An arginine on one of the target's helices faces the nanobody, offering a charged tip for hydrogen bonds and a long carbon stem for other side chains to lean on. The target is an RNase III domain-containing protein from Hortaea werneckii. All structures here are computed, and so is every verdict on binding: nothing has been measured.

Target: MAAPLEEERRFIERVTGYRFRSVDLLQEALIAFYHKRMALVGDAVLKIAILDDWYDEGTTIEKGHKLQQKLAENATLQAWARQVDLGPLIVLNAGQVPGNISPRQLSDAVEALILAIWLDSGKELDVIKQVIRTMDLASFVSV

Starting nanobody: QVQLVESGGGLVQPGRSLRLSCAASGYTLRYAVIAWYRQAPGKQRELVASIFPDGDADYADSVKGRFTISRDNGKNTVYLQMNSLKPEDTAVYYCNVGARNYWGQGTQVTVSS

Co-folded model of the target and the binder:
């Protein structure tokens, strides 16, 4: 059997552009049981990366609110996750029907991945900004 | 509309070289992870090489040392330089943008005496 998470690691690196130093945090981010705790912090990391760029641009507070809300909202993250077919990589909770991942589990997984990348990178905000660009999240915002 | 167009394929003798191009329109490749895949008749599509936004690259073991992937962001194009071609390299070659799961139409490479 290949090394644990070899194929999952390659997949995540291709869709996010981030090269993991260790698979430990990636492994946790792919397990739905851990998602809520990881997603709470991942949501905050995602939003500060978005707002840091906004702050430098110097546009209105209203635009800043809309930008972080639109890019980080569950619907945007779910659309990205579906486009890249992230669902099959997620280890579901005990008792869940195999293959029956919820929309919230998809968006939580994305935020858990953001946290995993942020921690694995040594808490480098510029890495998160690059991941957001590689994911092209803006193109998944619903009209 | 986003398009990926592969070109540069053809019929060549073993030991010769080809350079494949993947040009994008309607989408910037600057921040993307781009990969070349190939598919021989009756076989599954396999990863050949990938290139990251920072220029870092990965290669399948079967092509290491012979193939080189590169990018030219100014031309919005990714290349696959294929040296020392073997009959086993015969396949349709596809480029792919991972974050959007975009694929080109493919270009045929045939290596035969």

Numbering runs sequentially along each chain, with no antibody scheme. The arginine is the target's Arg14, met by the binder's Val33 and Tyr37. The binder's CDR1 lies against the target's Arg133 and Thr134, CDR2 covers Glu13, Gly17 and Arg19, and CDR3 reaches Gln83 and the stretch from Met135 to Phe140. Each step makes substitutions in the best binder so far, the parent, and is judged against it.

A99L appears detrimental to predicted binding. Ala99, in CDR3, rests against the target's Met135, but with leucine there the complex can no longer be modelled with confidence. The larger side chain may not fit, though there is no reliable structure to show it. Alanine stays.

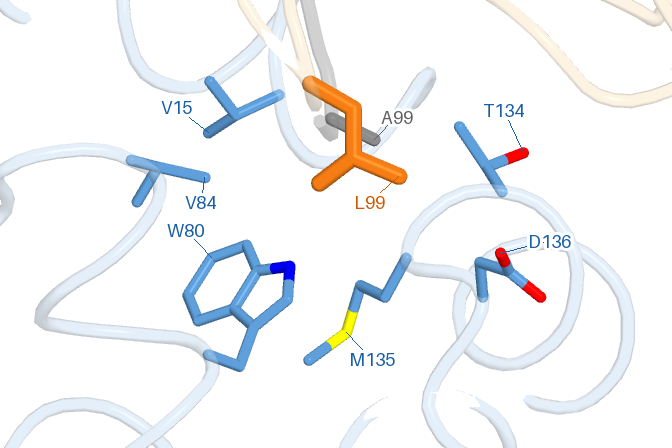
A99L near target Val15, Trp80, Thr134 and Met135, with the old side chain gray, the new one orange and target residues blue. Dashes in these pictures mark polar contacts in a single prediction; the text follows the consensus of the predictions, so the two can differ.

The binder bearing F52Q falls far short of the parent in the predictions. Phe52, in CDR2, spreads its ring over the target's Glu13, Gly17 and Arg19, while the glutamine variant yields no trustworthy complex. A flexible polar chain is probably a poor replacement for that flat surface, and Phe52 is retained.

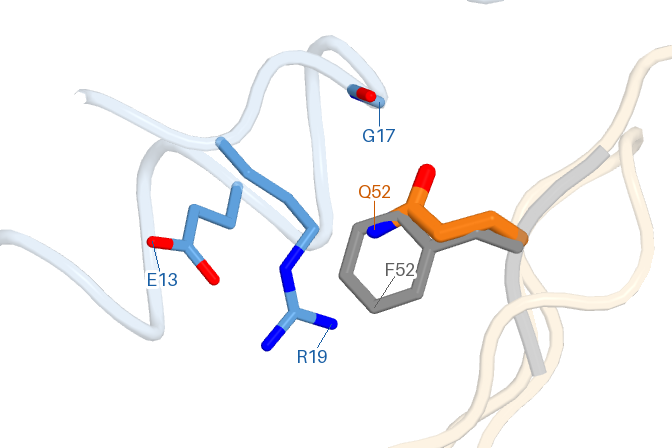
F52Q with target Glu13, Gly17 and Arg19.

Following G98A, the binder is predicted to hold the target much more strongly. Gly98, in CDR3, only grazes the target's Arg14, Val15 and Val84. Alanine settles against Arg14 and Val15, and the binder's Asn101 gains a hydrogen bond to the backbone of target Gln83. The methyl group likely fills a small gap and may steady the loop. This becomes the parent.

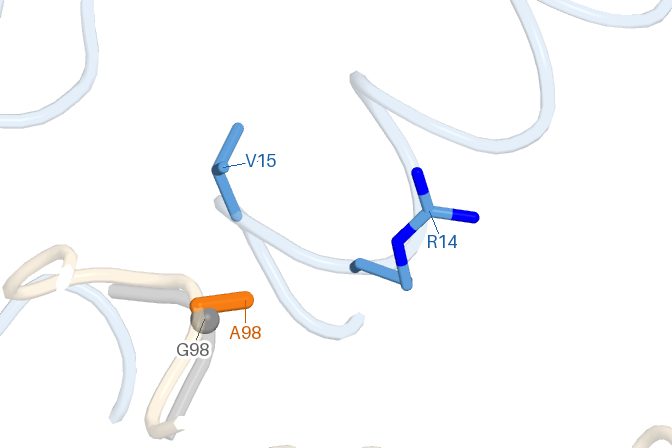
G98A with target Arg14 and Val15.

A32Q looks harmful to modelled binding. Ala32, in CDR1, has no lasting contact with the target. Glutamine reaches Thr134 and hydrogen-bonds to the target backbone there and at Arg133, while the binder's Tyr27 gains a hydrogen bond to target Asp136. These additions do not explain the loss, and the parent keeps alanine.

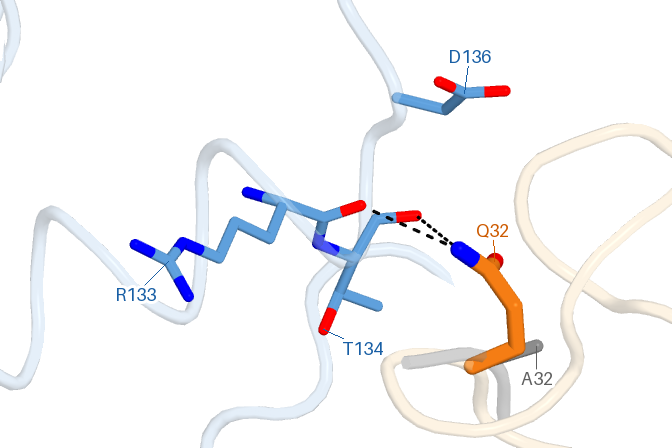
A32Q with target Arg133, Thr134 and Asp136.

The binder carrying F52Y+N101R+Y102T is predicted to underperform the parent. Tyr52 covers the same patch as phenylalanine, and position 102 makes no stable contact either way. Arg101 trades the hydrogen bond to the target's Gln83 backbone for contact with Gln83 and Val84 and a salt bridge to Asp85. Elsewhere, binder Leu47 leaves Arg14, Arg100 leaves Phe140, and the Ala99 backbone loses its hydrogen bond to target Trp80. CDR3 may have shifted, but no single substitution can be blamed, and none is kept.

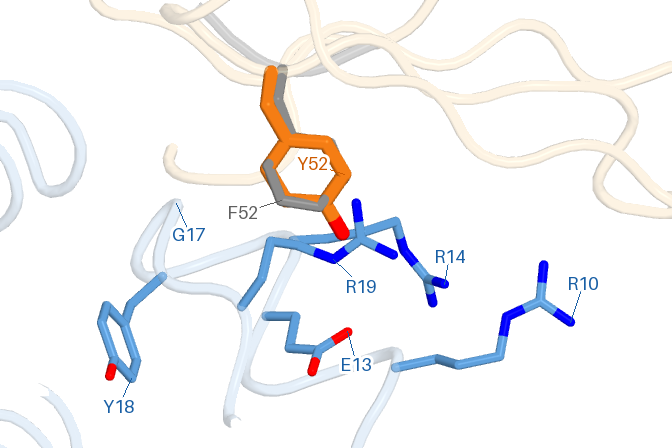
F52Y with target Glu13, Arg14, Gly17 and Arg19.

After A98Y, computed binding is much weaker. Tyrosine still touches the target's Arg14 and Val15, but its neighbors suffer: binder Ala99 loses hold of Trp80 and Met135, and Asn101 loses its bond to the Gln83 backbone. A space that suits a methyl group seems too tight for a ring, which would lever CDR3 away. Ala98 remains.

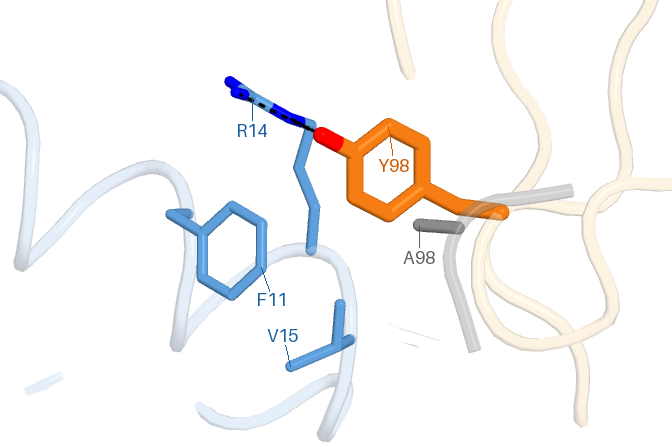
A98Y with target Phe11, Arg14 and Val15.

P53Q appears to benefit binding in the model. Pro53, in CDR2, only brushes the target's Gln130 and Thr134. Glutamine lies against Gln130 and donates a hydrogen bond to the Gly17 backbone, which proline cannot do. Binder Ala99 also gains contact with Thr134, although Leu47 slips off Arg14. The longer polar reach plausibly accounts for the gain, and Gln53 joins the parent.

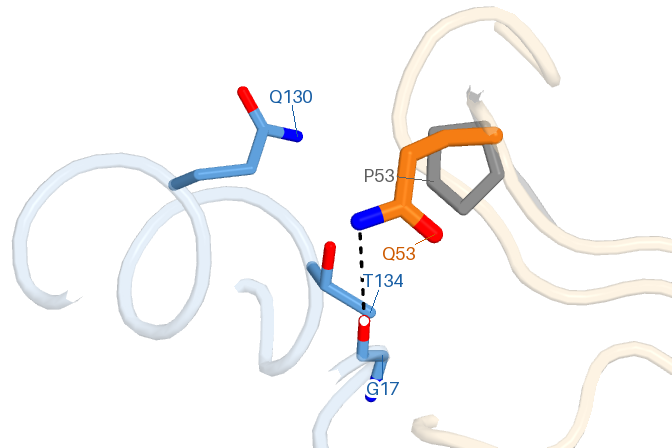
P53Q with target Gly17, Gln130 and Thr134.

The binder with A32Q+A57T+R100K outperforms the parent in the predictions. Gln32 meets the target's Thr134 and hydrogen-bonds to its backbone, while Thr57, like alanine before it, only skims Arg19. Lys100 preserves what arginine had: a salt bridge to Asp136, a hydrogen bond to Ser139, contact with Phe140 and a main-chain bond to Gln83. Binder Tyr27 bonds to Asp136 and Leu47 returns to Arg14, while Ala99 leaves Met135. This step cannot apportion credit, especially as A32Q alone hurt an earlier parent. All three are carried forward.

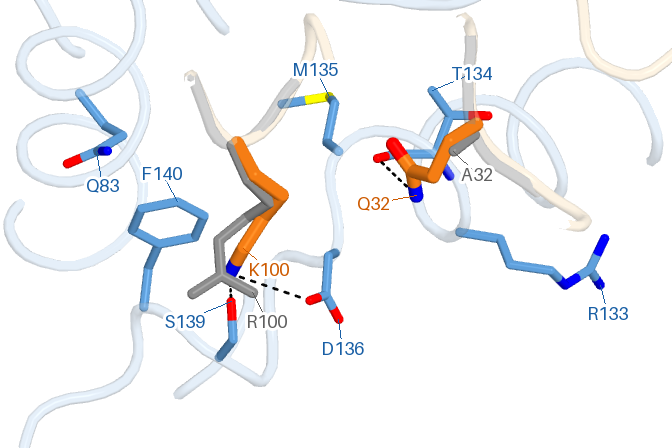
R100K and A32Q with target Gln83, Thr134, Asp136, Ser139 and Phe140.

With K100Y, the binder is expected to bind far more weakly. Tyrosine hydrogen-bonds to the target's Asp136 and Ser139 but gives up the salt bridge and the contact with Phe140. Beside it, binder Ala99 pulls away from Val15 and Asn101 sits less closely against Gln83. The rigid ring may disturb the loop, on top of removing the charge. Lysine stays.

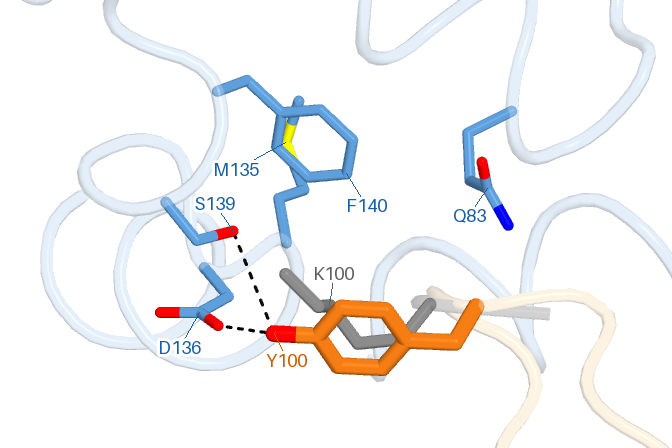
K100Y with target Gln83, Asp136, Ser139 and Phe140.

Y31R is predicted to be detrimental. Tyr31, in CDR1, lies along the target's Arg133 and bonds to Thr134 through its main chain. Arginine keeps both contacts but sets positive charge beside positive charge, a likely penalty. The binder's Gln53 also switches its hydrogen bond from Gly17 to Thr134. The parent is unchanged.

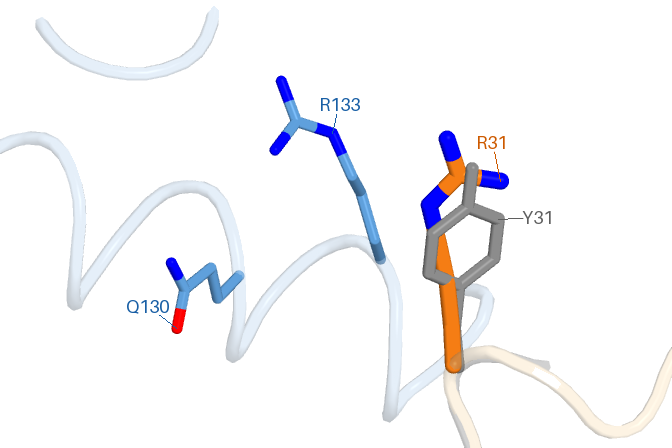
Y31R with target Gln130 and Arg133.

The binder bearing K100R trails the parent in modelled binding. Arginine keeps the links to the target's Gln83, Asp136, Ser139 and Phe140, but fits less closely against Asp136. The charge is the same, so lysine's slimmer tip may be the difference. This reversal suggests that R100K contributed to the earlier joint gain, and Lys100 is kept.

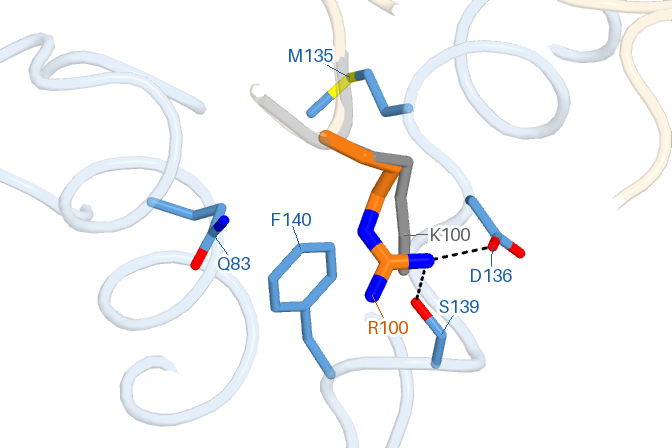
K100R with target Gln83, Asp136, Ser139 and Phe140.

Following N101L, predicted binding drops sharply. Leucine still touches the target's Gln83 but lacks the amide with which asparagine bonds to that backbone. Binder Ala99 loses its links to Trp80 and Thr134, and a new contact between Phe52 and Arg14 does not compensate. Asn101 seems to pin CDR3 in place, and it stays.

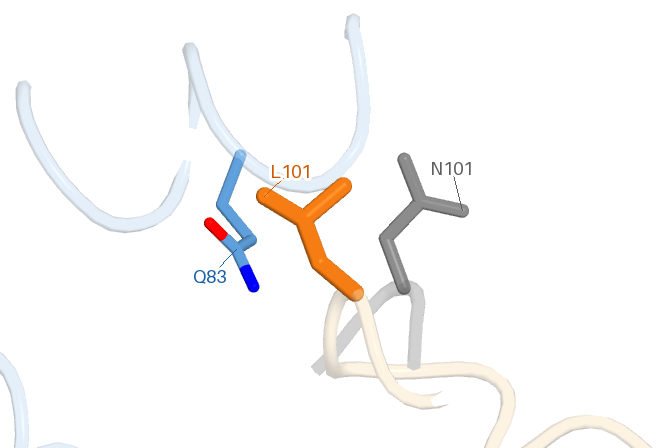
N101L with target Gln83.

F52Y on its own appears inconsequential for computed binding. Either ring covers the target's Glu13, Gly17 and Arg19, and the hydroxyl finds no new partner. This points to N101R, Y102T or both as the trouble in the earlier combination, although the parent has since changed. Phenylalanine is retained.

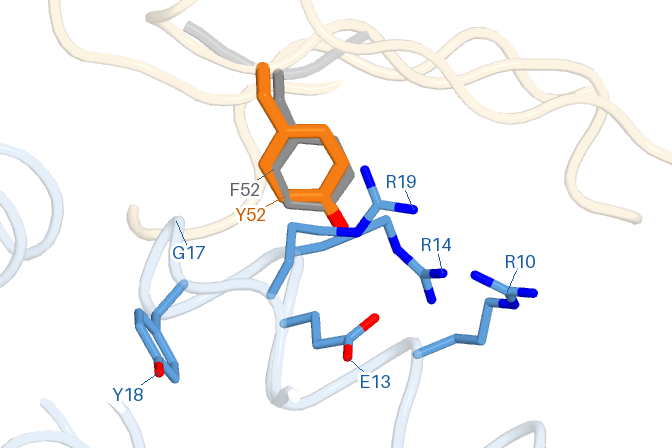
F52Y with target Glu13, Arg14, Gly17 and Arg19.

The binder carrying T57A+A98G+K100R is predicted to do far worse than the parent. Ala57 loses a faint touch on the target's Arg19, Gly98 gives up the close fit against Arg14 and Val15, and Arg100 sits less snugly on Asp136. Binder Gln32 and Asn101 loosen from Thr134 and Gln83, respectively, and Gln53 swaps Gly17 for Thr134. The loss fits the single substitutions at 98 and 100 but says little about 57. All three reversions are dropped.

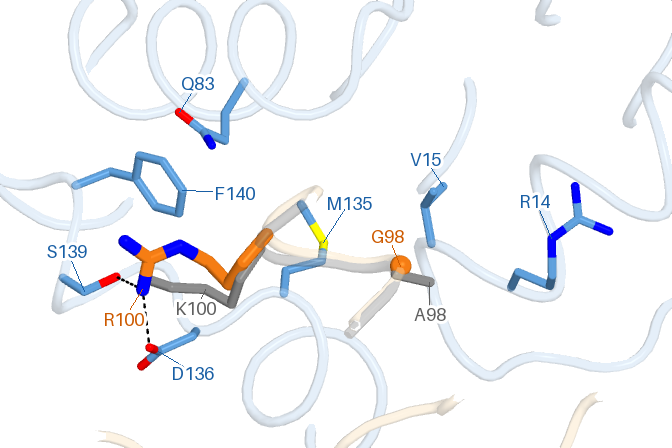
K100R and A98G with target Arg14, Val15, Asp136 and Phe140.

After Y31T+Q53L+K100V, the binder is expected to bind about as strongly as before. Thr31 leaves the target's Arg133 but keeps the main-chain bond to Thr134. Leu53 exchanges the Gly17 hydrogen bond for contact with Gln130. Val100 loses Asp136 and Ser139 yet holds Gln83 and Phe140. Gains may be masking losses, but the salt bridge is evidently dispensable in this combination. The parent stands.

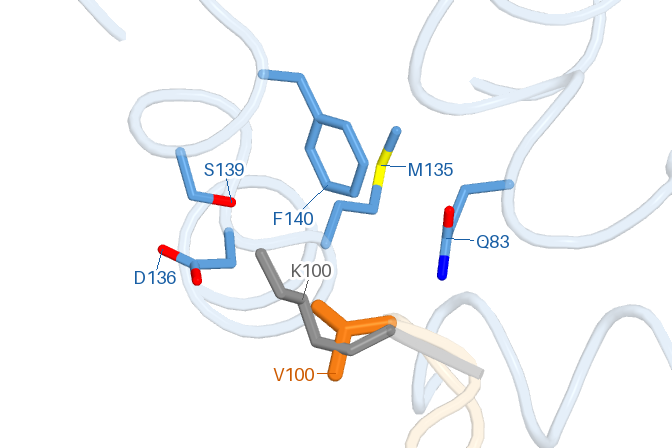
K100V with target Gln83, Asp136, Ser139 and Phe140.

Y31Q+Q53S+K100H appears strongly detrimental in the predictions. Gln31 trades the target's Arg133 for a hydrogen bond to Gln130, and Ser53 no longer reaches Gly17. His100 keeps lysine's partners, with a hydrogen bond to Asp136 replacing the salt bridge. Binder Ala99 moves from Val15 to Met135, and Asn101 loses its bond to the Gln83 backbone. The disturbed loop recalls K100Y, but histidine's share cannot be separated from the rest. None is adopted.

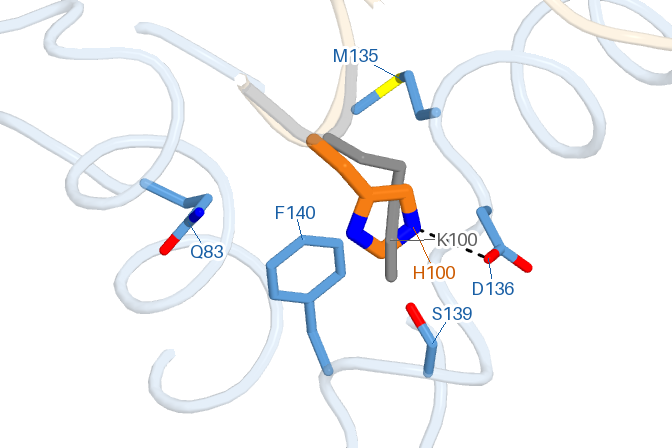
K100H with target Gln83, Asp136, Ser139 and Phe140.

The best design overall combines A32Q+P53Q+A57T+G98A+R100K. It is predicted to bind far better than the starting nanobody, through a confidently modelled interface.

Final nanobody: QVQLVESGGGLVQPGRSLRLSCAASGYTLRYQVIAWYRQAPGKQRELVASIFQDGDTDYADSVKGRFTISRDNGKNTVYLQMNSLKPEDTAVYYCNVAAKNYWGQGTQVTVSS

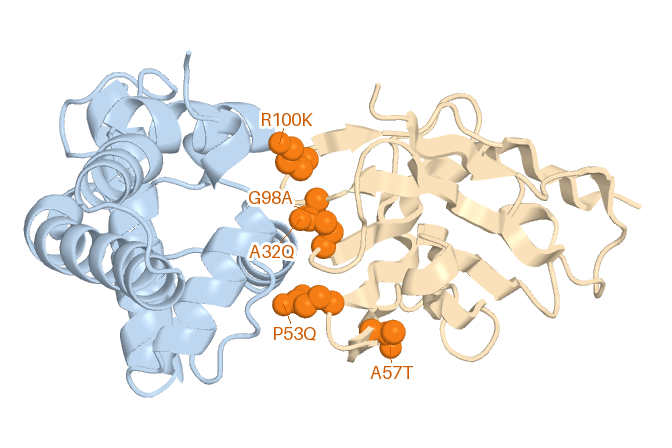
The final complex, with the target pale blue, the binder pale orange and the side chains that differ from the start as orange spheres.

For this target, the predictions favor a compact, closely seated CDR3. Binder position 98 wants alanine against the target's Arg14 and Val15, with glycine apparently too small and tyrosine too large. Position 99 prefers alanine to leucine, and its backbone bonds to Trp80. Position 101 favors asparagine, whose amide holds the Gln83 backbone. At 100, lysine serves best among the single substitutions, meeting Asp136, Ser139 and Phe140, while valine is tolerated in one combination.

In CDR2, the predictions favor an aromatic ring at 52 over the target's Glu13, Gly17 and Arg19, and glutamine over proline at 53. Asp56 and Asp58 pair with Arg19, though neither is varied. In CDR1, Tyr31 suits Arg133, while Gln32 and CDR2's Thr57 have no demonstrated benefit of their own. The things to avoid are positive charge at 31, bulk at 98 or 99, rings at 100, and trading away the ring at 52 or the amide at 101.